# Editing a nanobody against a YafQ family toxin from Weissella

The starting design was a 122-residue nanobody (VHH), modelled with all three CDRs against a largely helical face of its target, a type II toxin-antitoxin system YafQ family toxin from Weissella.

Target sequence: MYEIKFSKRFLKDIDNLQFDFNLSQQEIRMAKNEIFDAVDMLAENGTLPAEYFDHELKERPWVGFNEFHVFSDLLVVYFRIDAKQRIRMVRIRNHSNLRQGEE

Starting nanobody: QVQLVESGGGSVQPGESLRLSCQASGRIYDLNSVAWYRQAPGKQRELVARIFRRGITNYGDSAWGRFTISRDNTRNTVYLQMTSLNVEDTAVYYCNGRRVSYGDVPLLIYYWGRGTQVTVSS

A model of the two together, with the target as the first chain:
């Protein structure tokens, strides 16, 4: 089982889902459900089922981080430290923000 | 707070089946996952099965091929169907709920039932 840590930026991204991604209240609830279901699976298994499209990022600034998909355009970035049995939840982004770095 | 109540335990003979039920006081769908654990006398508590909200399941080694976890959201209940029971399945079976808490200090929150006794003896 993995210990889950949440960065301050991740928590801010969660709080700003409506404004950063123009989501309805229903879409916010669905996104949170999917994100935290994935976190629960990561805590249990350290990995995600294939439908999350979980993969390692290979470009700066995210080298060594993983991302998975929620809906078609939300991306959740995390970092796994197997030696410590720890996963850090880092960011929630869309494709445009992730590729451009910041937003 | 979520309260979990197990039922369906009892005494059976080897080879028989039992179905355990875990009912939640809140919506069981509000939990990220629900599991059955068991503890035999003198042993550590072990995972039997876990079902995640999306229906994905994990099984512990003791459950392999014999036990099935399922969820019925309309009845607000998680089941453990146990078949081909043997004496080594004798234990207290606990329902466990897990929720990922979102807040200032986010963490995994665990809810435990009081357990139901399963006894397998001839």
């Amino acid at each position: 089982m993995y210990e889950i840590k949440f960065s301050k930026r991740f928590l801010k991204d969660i709080d700003n889902l409506q404004f950063d991604f123009n989501l309805s209240q229903q879409e916010i609830r669905m996104a949170k459900n999917e994100i935290f279901d994935a976190v629960d699976m990561l805590a249990e298994n350290g990995t995600l089922p294939a439908e999350y499209f979980d993969h390692e990022l290979k470009e700066r600034p995210w080298v060594g981080f993983n991302e998975f998909h929620v809906f078609s355009d939300l991306l959740v970035v995390y970092f796994r430290i197997d030696a410590k049995q720890r996963i850090r939840m880092v960011r929630i982004r869309n494709h445009s923000n992730l590729r451009q770095g910041e937003e | 707070q979520v309260q979990l109540v197990e039922s369906g335990g009892g005494s059976v003979q080897p080879g028989e089946s039992l179905r355990l039920s875990c009912q939640a006081s809140g919506r069981i769908y509000d939990l990220n996952s629900v599991a059955w654990y068991r503890q035999a006398p003198g042993k550590q508590r072990e995972l039997v099965a876990r079902i995640f909200r999306r229906g994905i399941t994990n099984y512990g080694d003791s459950a392999w091929g014999r036990f099935t976890i399922s969820r019925d959201n309309t009845r607000n209940t998680v089941y453990l169907q146990m078949t081909s029971l043997n004496v080594e399945d004798t234990a207290v079976y606990y329902c466990n709920g897990r929720r990922v808490s979102y807040g200032d200090v986010p963490l995994l929150i665990y809810y435990w039932g009081r357990g139901t006794q399963v006894t397998v003896s001839s």

Numbering is sequential along each chain and follows no antibody scheme. All structures and effects here are model predictions, untested by experiment.

The nanobody met a run of acidic target residues: its R54 paired with E34, R53 with D37, R98 with D40 and E44, and R50 with E44. Binder N32, S33 and N58 added hydrogen bonds, while F52 and I56 lay against target M41. In CDR3, V100, Y102 and P106 covered a hydrophobic patch formed by target F6, L11, I14, F36 and V39.

Each candidate was compared with its parent, the best design at that point.

## R98Y

R98Y in CDR3 was predicted to destabilize the complex severely. The arginine had formed salt bridges with target D40 and E44 and a hydrogen bond to the D40 backbone. With tyrosine, no reliable binding pose emerged, probably because a neutral ring cannot replace a positive charge shared between two carboxylates.

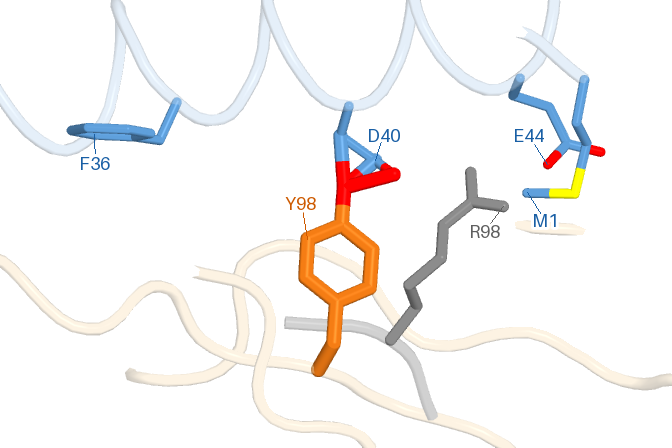
R98Y, with the old side chain in gray, the new one in orange, and target M1, F36, D40 and E44 in blue. The close-ups each come from a single predicted structure, whose polar contacts are dashed; a bond that most other predictions lack is treated as absent in the text.

## S33T

S33T in CDR1 gave a large predicted loss. The serine had hydrogen-bonded to target D40, and the threonine candidate could not be placed with confidence. Threonine keeps the hydroxyl, so its extra methyl may have crowded the site or turned that hydroxyl away.

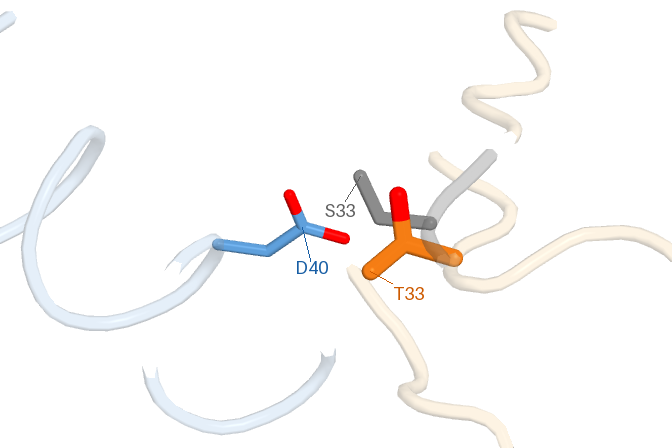
S33T beside target D40.

## F52I

Computed binding fell sharply with F52I in CDR2. The ring had rested against target D40, M41 and E44, whereas isoleucine left the pose uncertain. A shorter, branched side chain probably could not supply the same broad, flat packing surface.

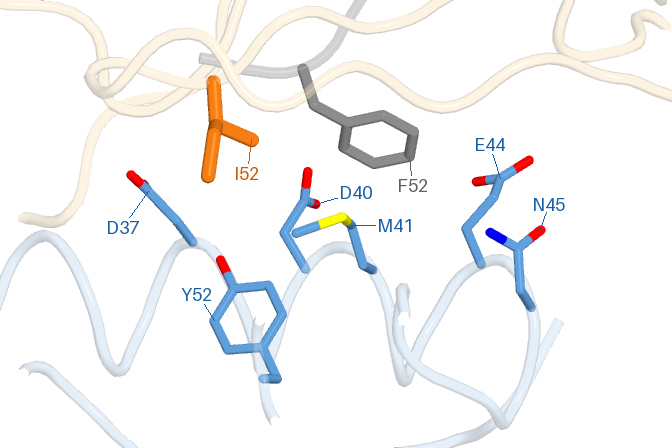
F52I among target D37, D40, M41, E44, N45 and Y52.

## R54K

R54K in CDR2 was predicted to stabilize the complex, and this candidate became the parent. Arginine had paired with target E34 and both packed against and hydrogen-bonded to target Y52. Lysine gave up the tyrosine contacts but bridged target E34 and E51. Engaging a second carboxylate plausibly outweighed what was lost.

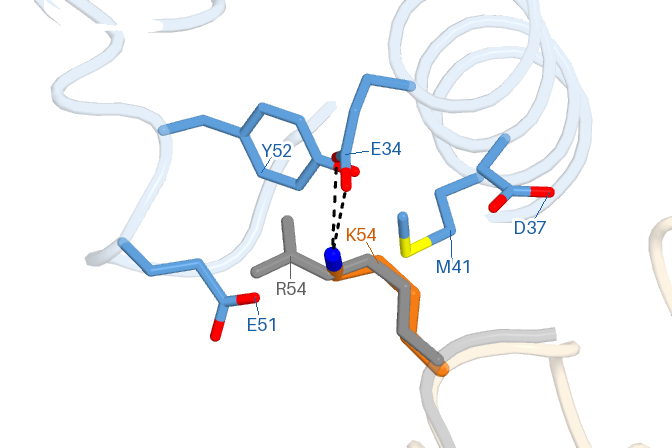
R54K with target E34, E51 and Y52.

## F52Y

With F52Y, computed binding went down. The binder's new tyrosine still touched target D40 and M41 but no longer E44. Contacts gained elsewhere, including hydrogen bonds from the binder's S33 backbone to target D40 and from its R53 to target N33, did not compensate. The added hydroxyl may have fitted poorly and shifted the ring.

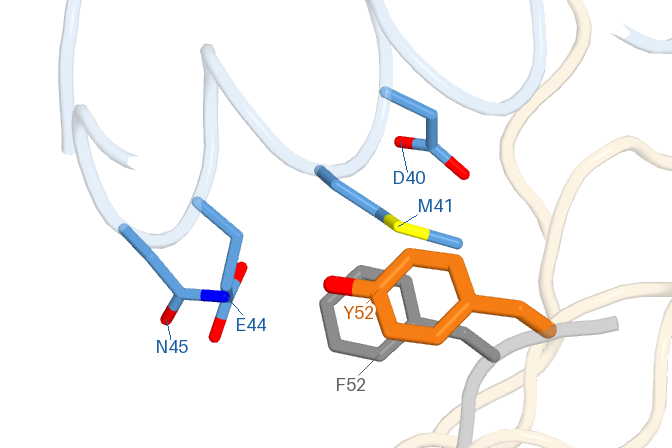
The binder's F52Y edit against target D40, M41, E44 and N45.

## R53Y

R53Y in CDR2 produced a large predicted loss. Tyrosine lay against target D37, as arginine had, but could not form the salt bridge. Since the packing survived, the charge pairing was probably what mattered.

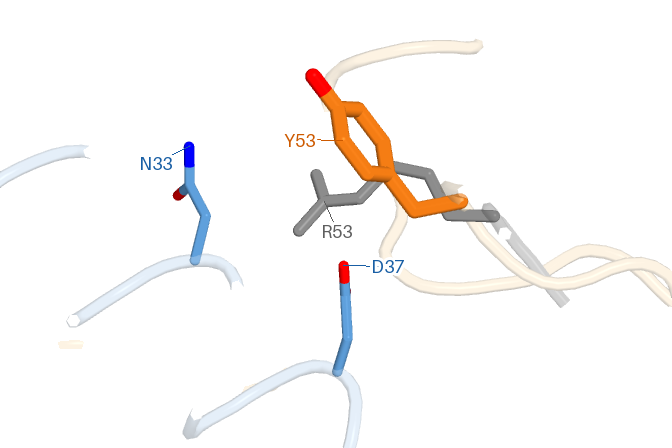
R53Y next to target N33 and D37.

## T57P

T57P in CDR2 brought a predicted gain and was carried forward alongside R54K. Neither threonine nor proline made a lasting contact with the target, and binder Y110 lost its packing against target M1, so the contacts do not explain the result. Proline restricts the backbone and might have favored the bound shape of CDR2.

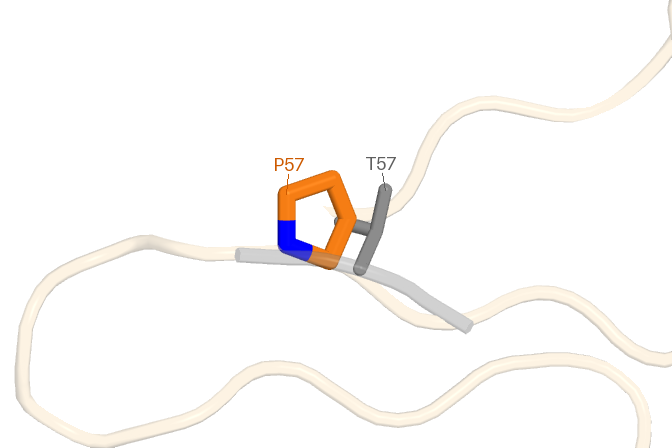
T57P, with no target residue near enough to draw.

## S33R

S33R was predicted to destabilize the complex greatly. The parent's serine hydrogen-bonded to target D40, but arginine yielded no dependable pose. Although a positive charge might seem to suit this acidic surface, the results with both threonine and arginine suggest there was little room beyond a serine.

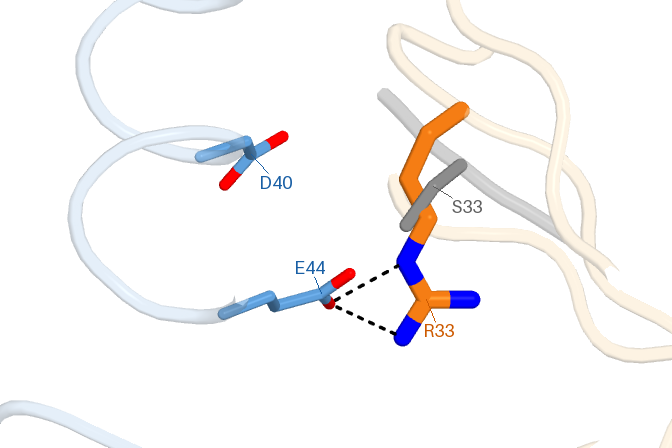
S33R near target D40 and E44.

## R53M

Computed binding dropped steeply with R53M. Arginine had packed against target D37 and formed a salt bridge with it, while the methionine candidate had no trustworthy placement. Methionine is long and flexible but, like tyrosine, uncharged, which again pointed to the charge.

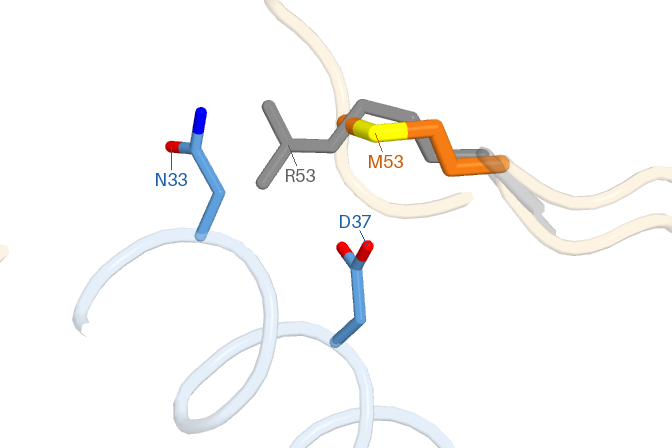
R53M alongside target N33 and D37.

## L107D

L107D in CDR3 left computed binding about the same, and the parent was kept. Leucine had covered target I4, K5 and F6, whereas aspartate only grazed F6. Meanwhile, binder P106 picked up target F6 and L11, and binder Y102 traded packing on target L11 for K32. That rearrangement may have offset the missing leucine.

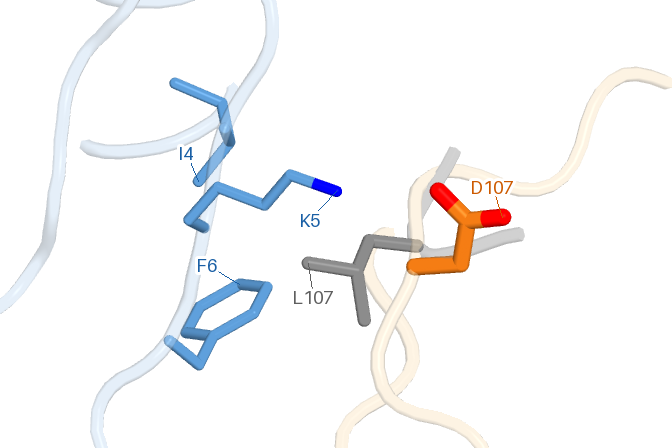
L107D by target I4, K5 and F6.

## L107Q

L107Q resulted in a predicted loss. Glutamine likewise gave up leucine's packing on target I4, K5 and F6 for a glancing touch on F6. Binder P106 gained target F6 but this time not L11. Less complete compensation might account for the difference from aspartate, though the contacts do not settle it.

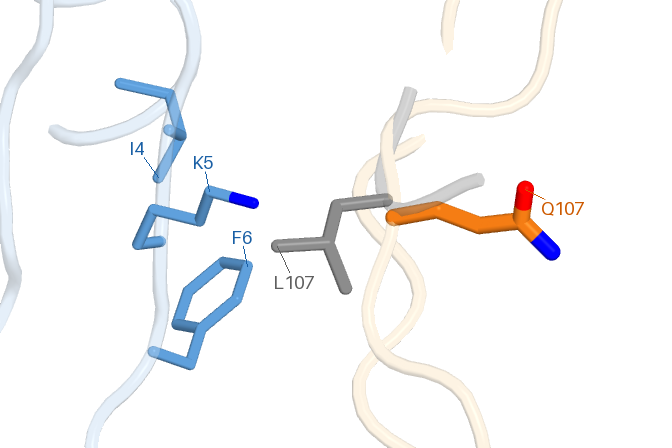
L107Q with target I4, K5 and F6.

## R98W

A large predicted loss followed R98W. In place of arginine's salt bridges to target D40 and E44, there was no well-defined bound arrangement. Tryptophan offers ample surface and a hydrogen-bond donor, but apparently neither could stand in for the charge.

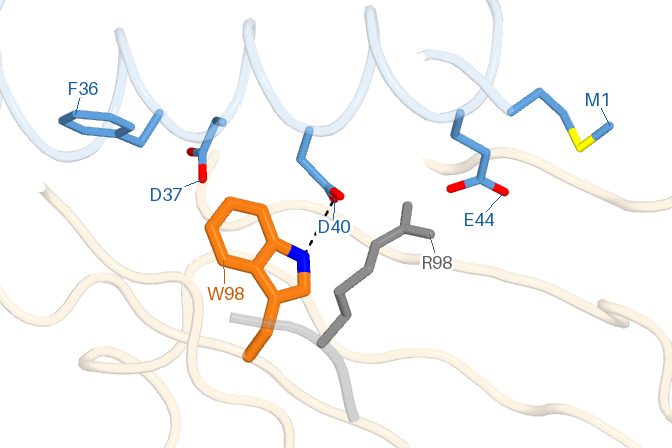
R98W amid target M1, F36, D37, D40 and E44.

## R98T

R98T sent computed binding far down. Threonine is neutral and probably too short to span target D40 and E44 as arginine had, and the pose was again unresolved. With a small polar residue faring as poorly as the aromatics, excess bulk alone seemed an unlikely explanation at this position.

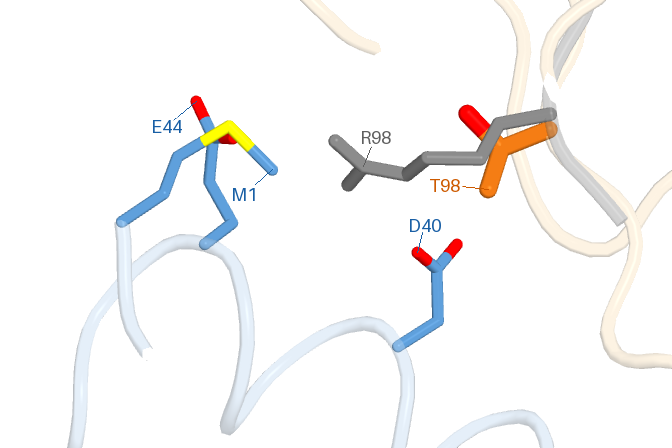
R98T near target M1, D40 and E44.

## I56M

I56M in CDR2 was predicted to be roughly neutral and was not kept. Isoleucine touched target P49 in this parent, and methionine reached target M41 as well. However, binder K54 lost its salt bridge to target E51 while gaining packing on target Y52, so the changes may have cancelled out.

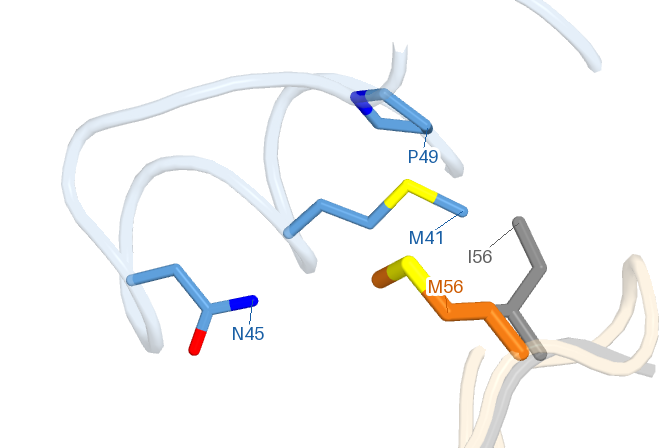
I56M beside target M41, N45 and P49.

## L108F

Computed binding went up with L108F in CDR3, which joined R54K/T57P in the parent. Leucine had only brushed target M1, D40 and A43, whereas phenylalanine settled against M1 and A43. The larger ring probably filled a loosely occupied hydrophobic spot. Elsewhere, binder K54 gained packing on target Y52, and binder V100 lost contact with target V39.

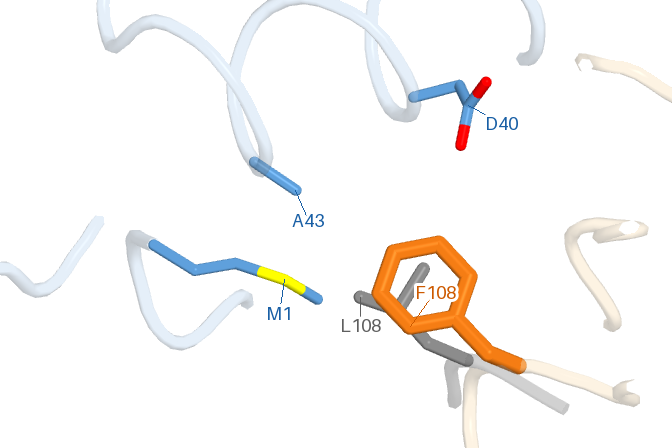
L108F with target M1, D40 and A43.

## R53Y again

On the updated parent, R53Y was predicted to destabilize the complex severely. Arginine had packed against target N33 and D37 and paired with the D37 carboxylate, and tyrosine retained only the D37 packing. The intervening edits had apparently not relieved the need for that salt bridge.

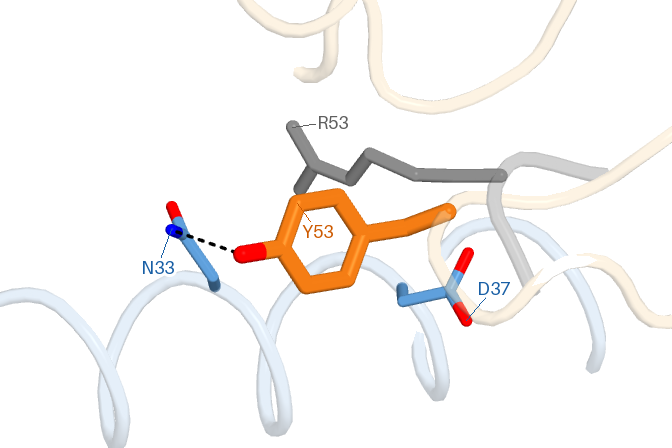
R53Y by target N33 and D37.

## V100K

V100K in CDR3 caused a large predicted loss. Valine had sat against target F36 and D40, and lysine gave no convincing pose. Despite the nearby aspartate, a long, charged side chain was probably a poor fit for a compact site beside an aromatic ring.

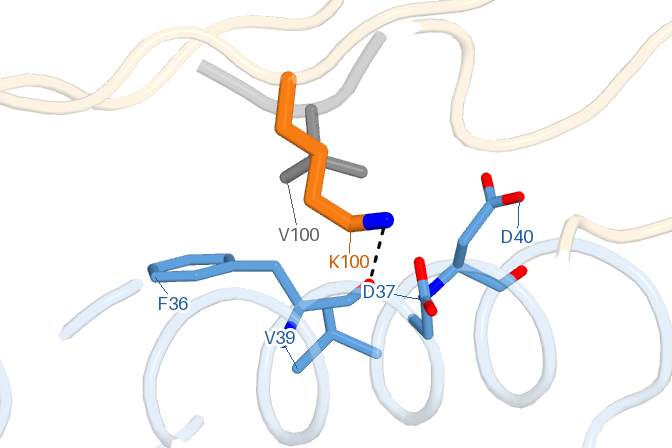
V100K among target F36, D37, V39 and D40.

## Y102H

Y102H in CDR3 lowered computed binding. Tyrosine had packed against target F6, L11, I14 and F36 and hydrogen-bonded to K32. Histidine touched only target K32 and F36, and new packing between binder F108 and target I4 did not make up the difference. The smaller, more polar ring likely covered too little of the hydrophobic patch.

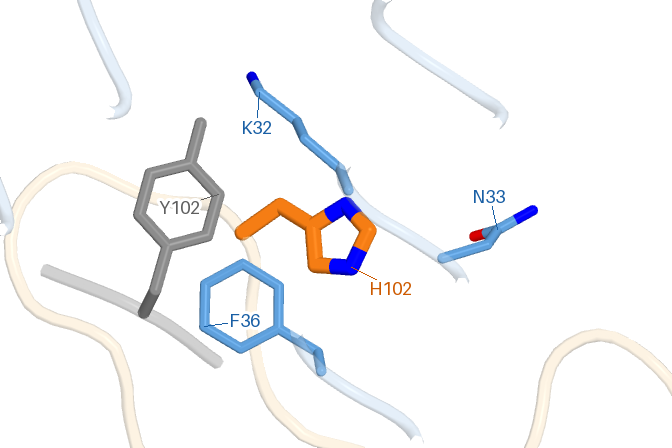
Y102H with target K32, N33 and F36, the old binder overlaid on the new pose.

## R50M

R50M in CDR2 made little difference to computed binding, so the parent stayed. Methionine preserved the packing against target E44 but lost the salt bridge. This charge may have been dispensable because binder R98 also paired with target E44.

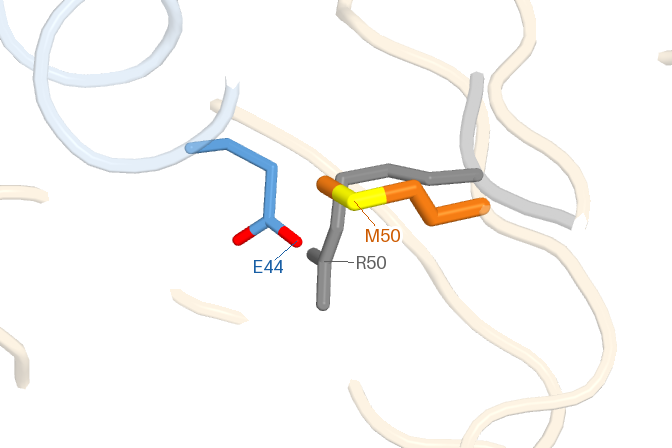
R50M beside target E44.

## The final design and what the target wants

The best design was R54K/T57P/L108F, a large predicted gain over the start, with a confidently modelled interface.

Final nanobody: QVQLVESGGGSVQPGESLRLSCQASGRIYDLNSVAWYRQAPGKQRELVARIFRKGIPNYGDSAWGRFTISRDNTRNTVYLQMTSLNVEDTAVYYCNGRRVSYGDVPLFIYYWGRGTQVTVSS

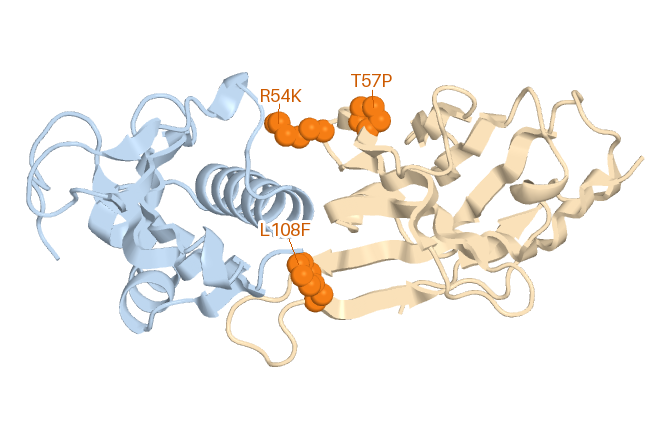
The final complex, with the target in pale blue, the binder in pale orange and the side chains changed by R54K/T57P/L108F as orange spheres.

The predictions favor positive charges placed precisely along the target's acidic helix. Binder R98 against target D40 and E44, and binder R53 against target D37, tolerated none of the neutral replacements tried. Lysine was preferred at binder position 54, where it reached target E34 and E51, while position 50 could do without its charge.

Around those charges, the predictions favor close hydrophobic packing: phenylalanine at binder position 52 over target M41, a compact valine at 100 against target F36, tyrosine at 102 across target F6, L11, I14 and F36, and phenylalanine at 108 by target M1 and A43. They also favor a small serine at binder position 33 to hydrogen-bond with target D40, and proline at 57, perhaps for loop shape. Binder position 56 accepted methionine, and 107 accepted aspartate but not glutamine.

The edits they disfavor in the binder are removing the charge at 53 or 98, enlarging 33, replacing the ring at 52 or adding a hydroxyl to it, and shrinking the ring at 102. A nearby carboxylate is not enough reason to add a positive charge, as the large predicted losses with S33R and V100K showed.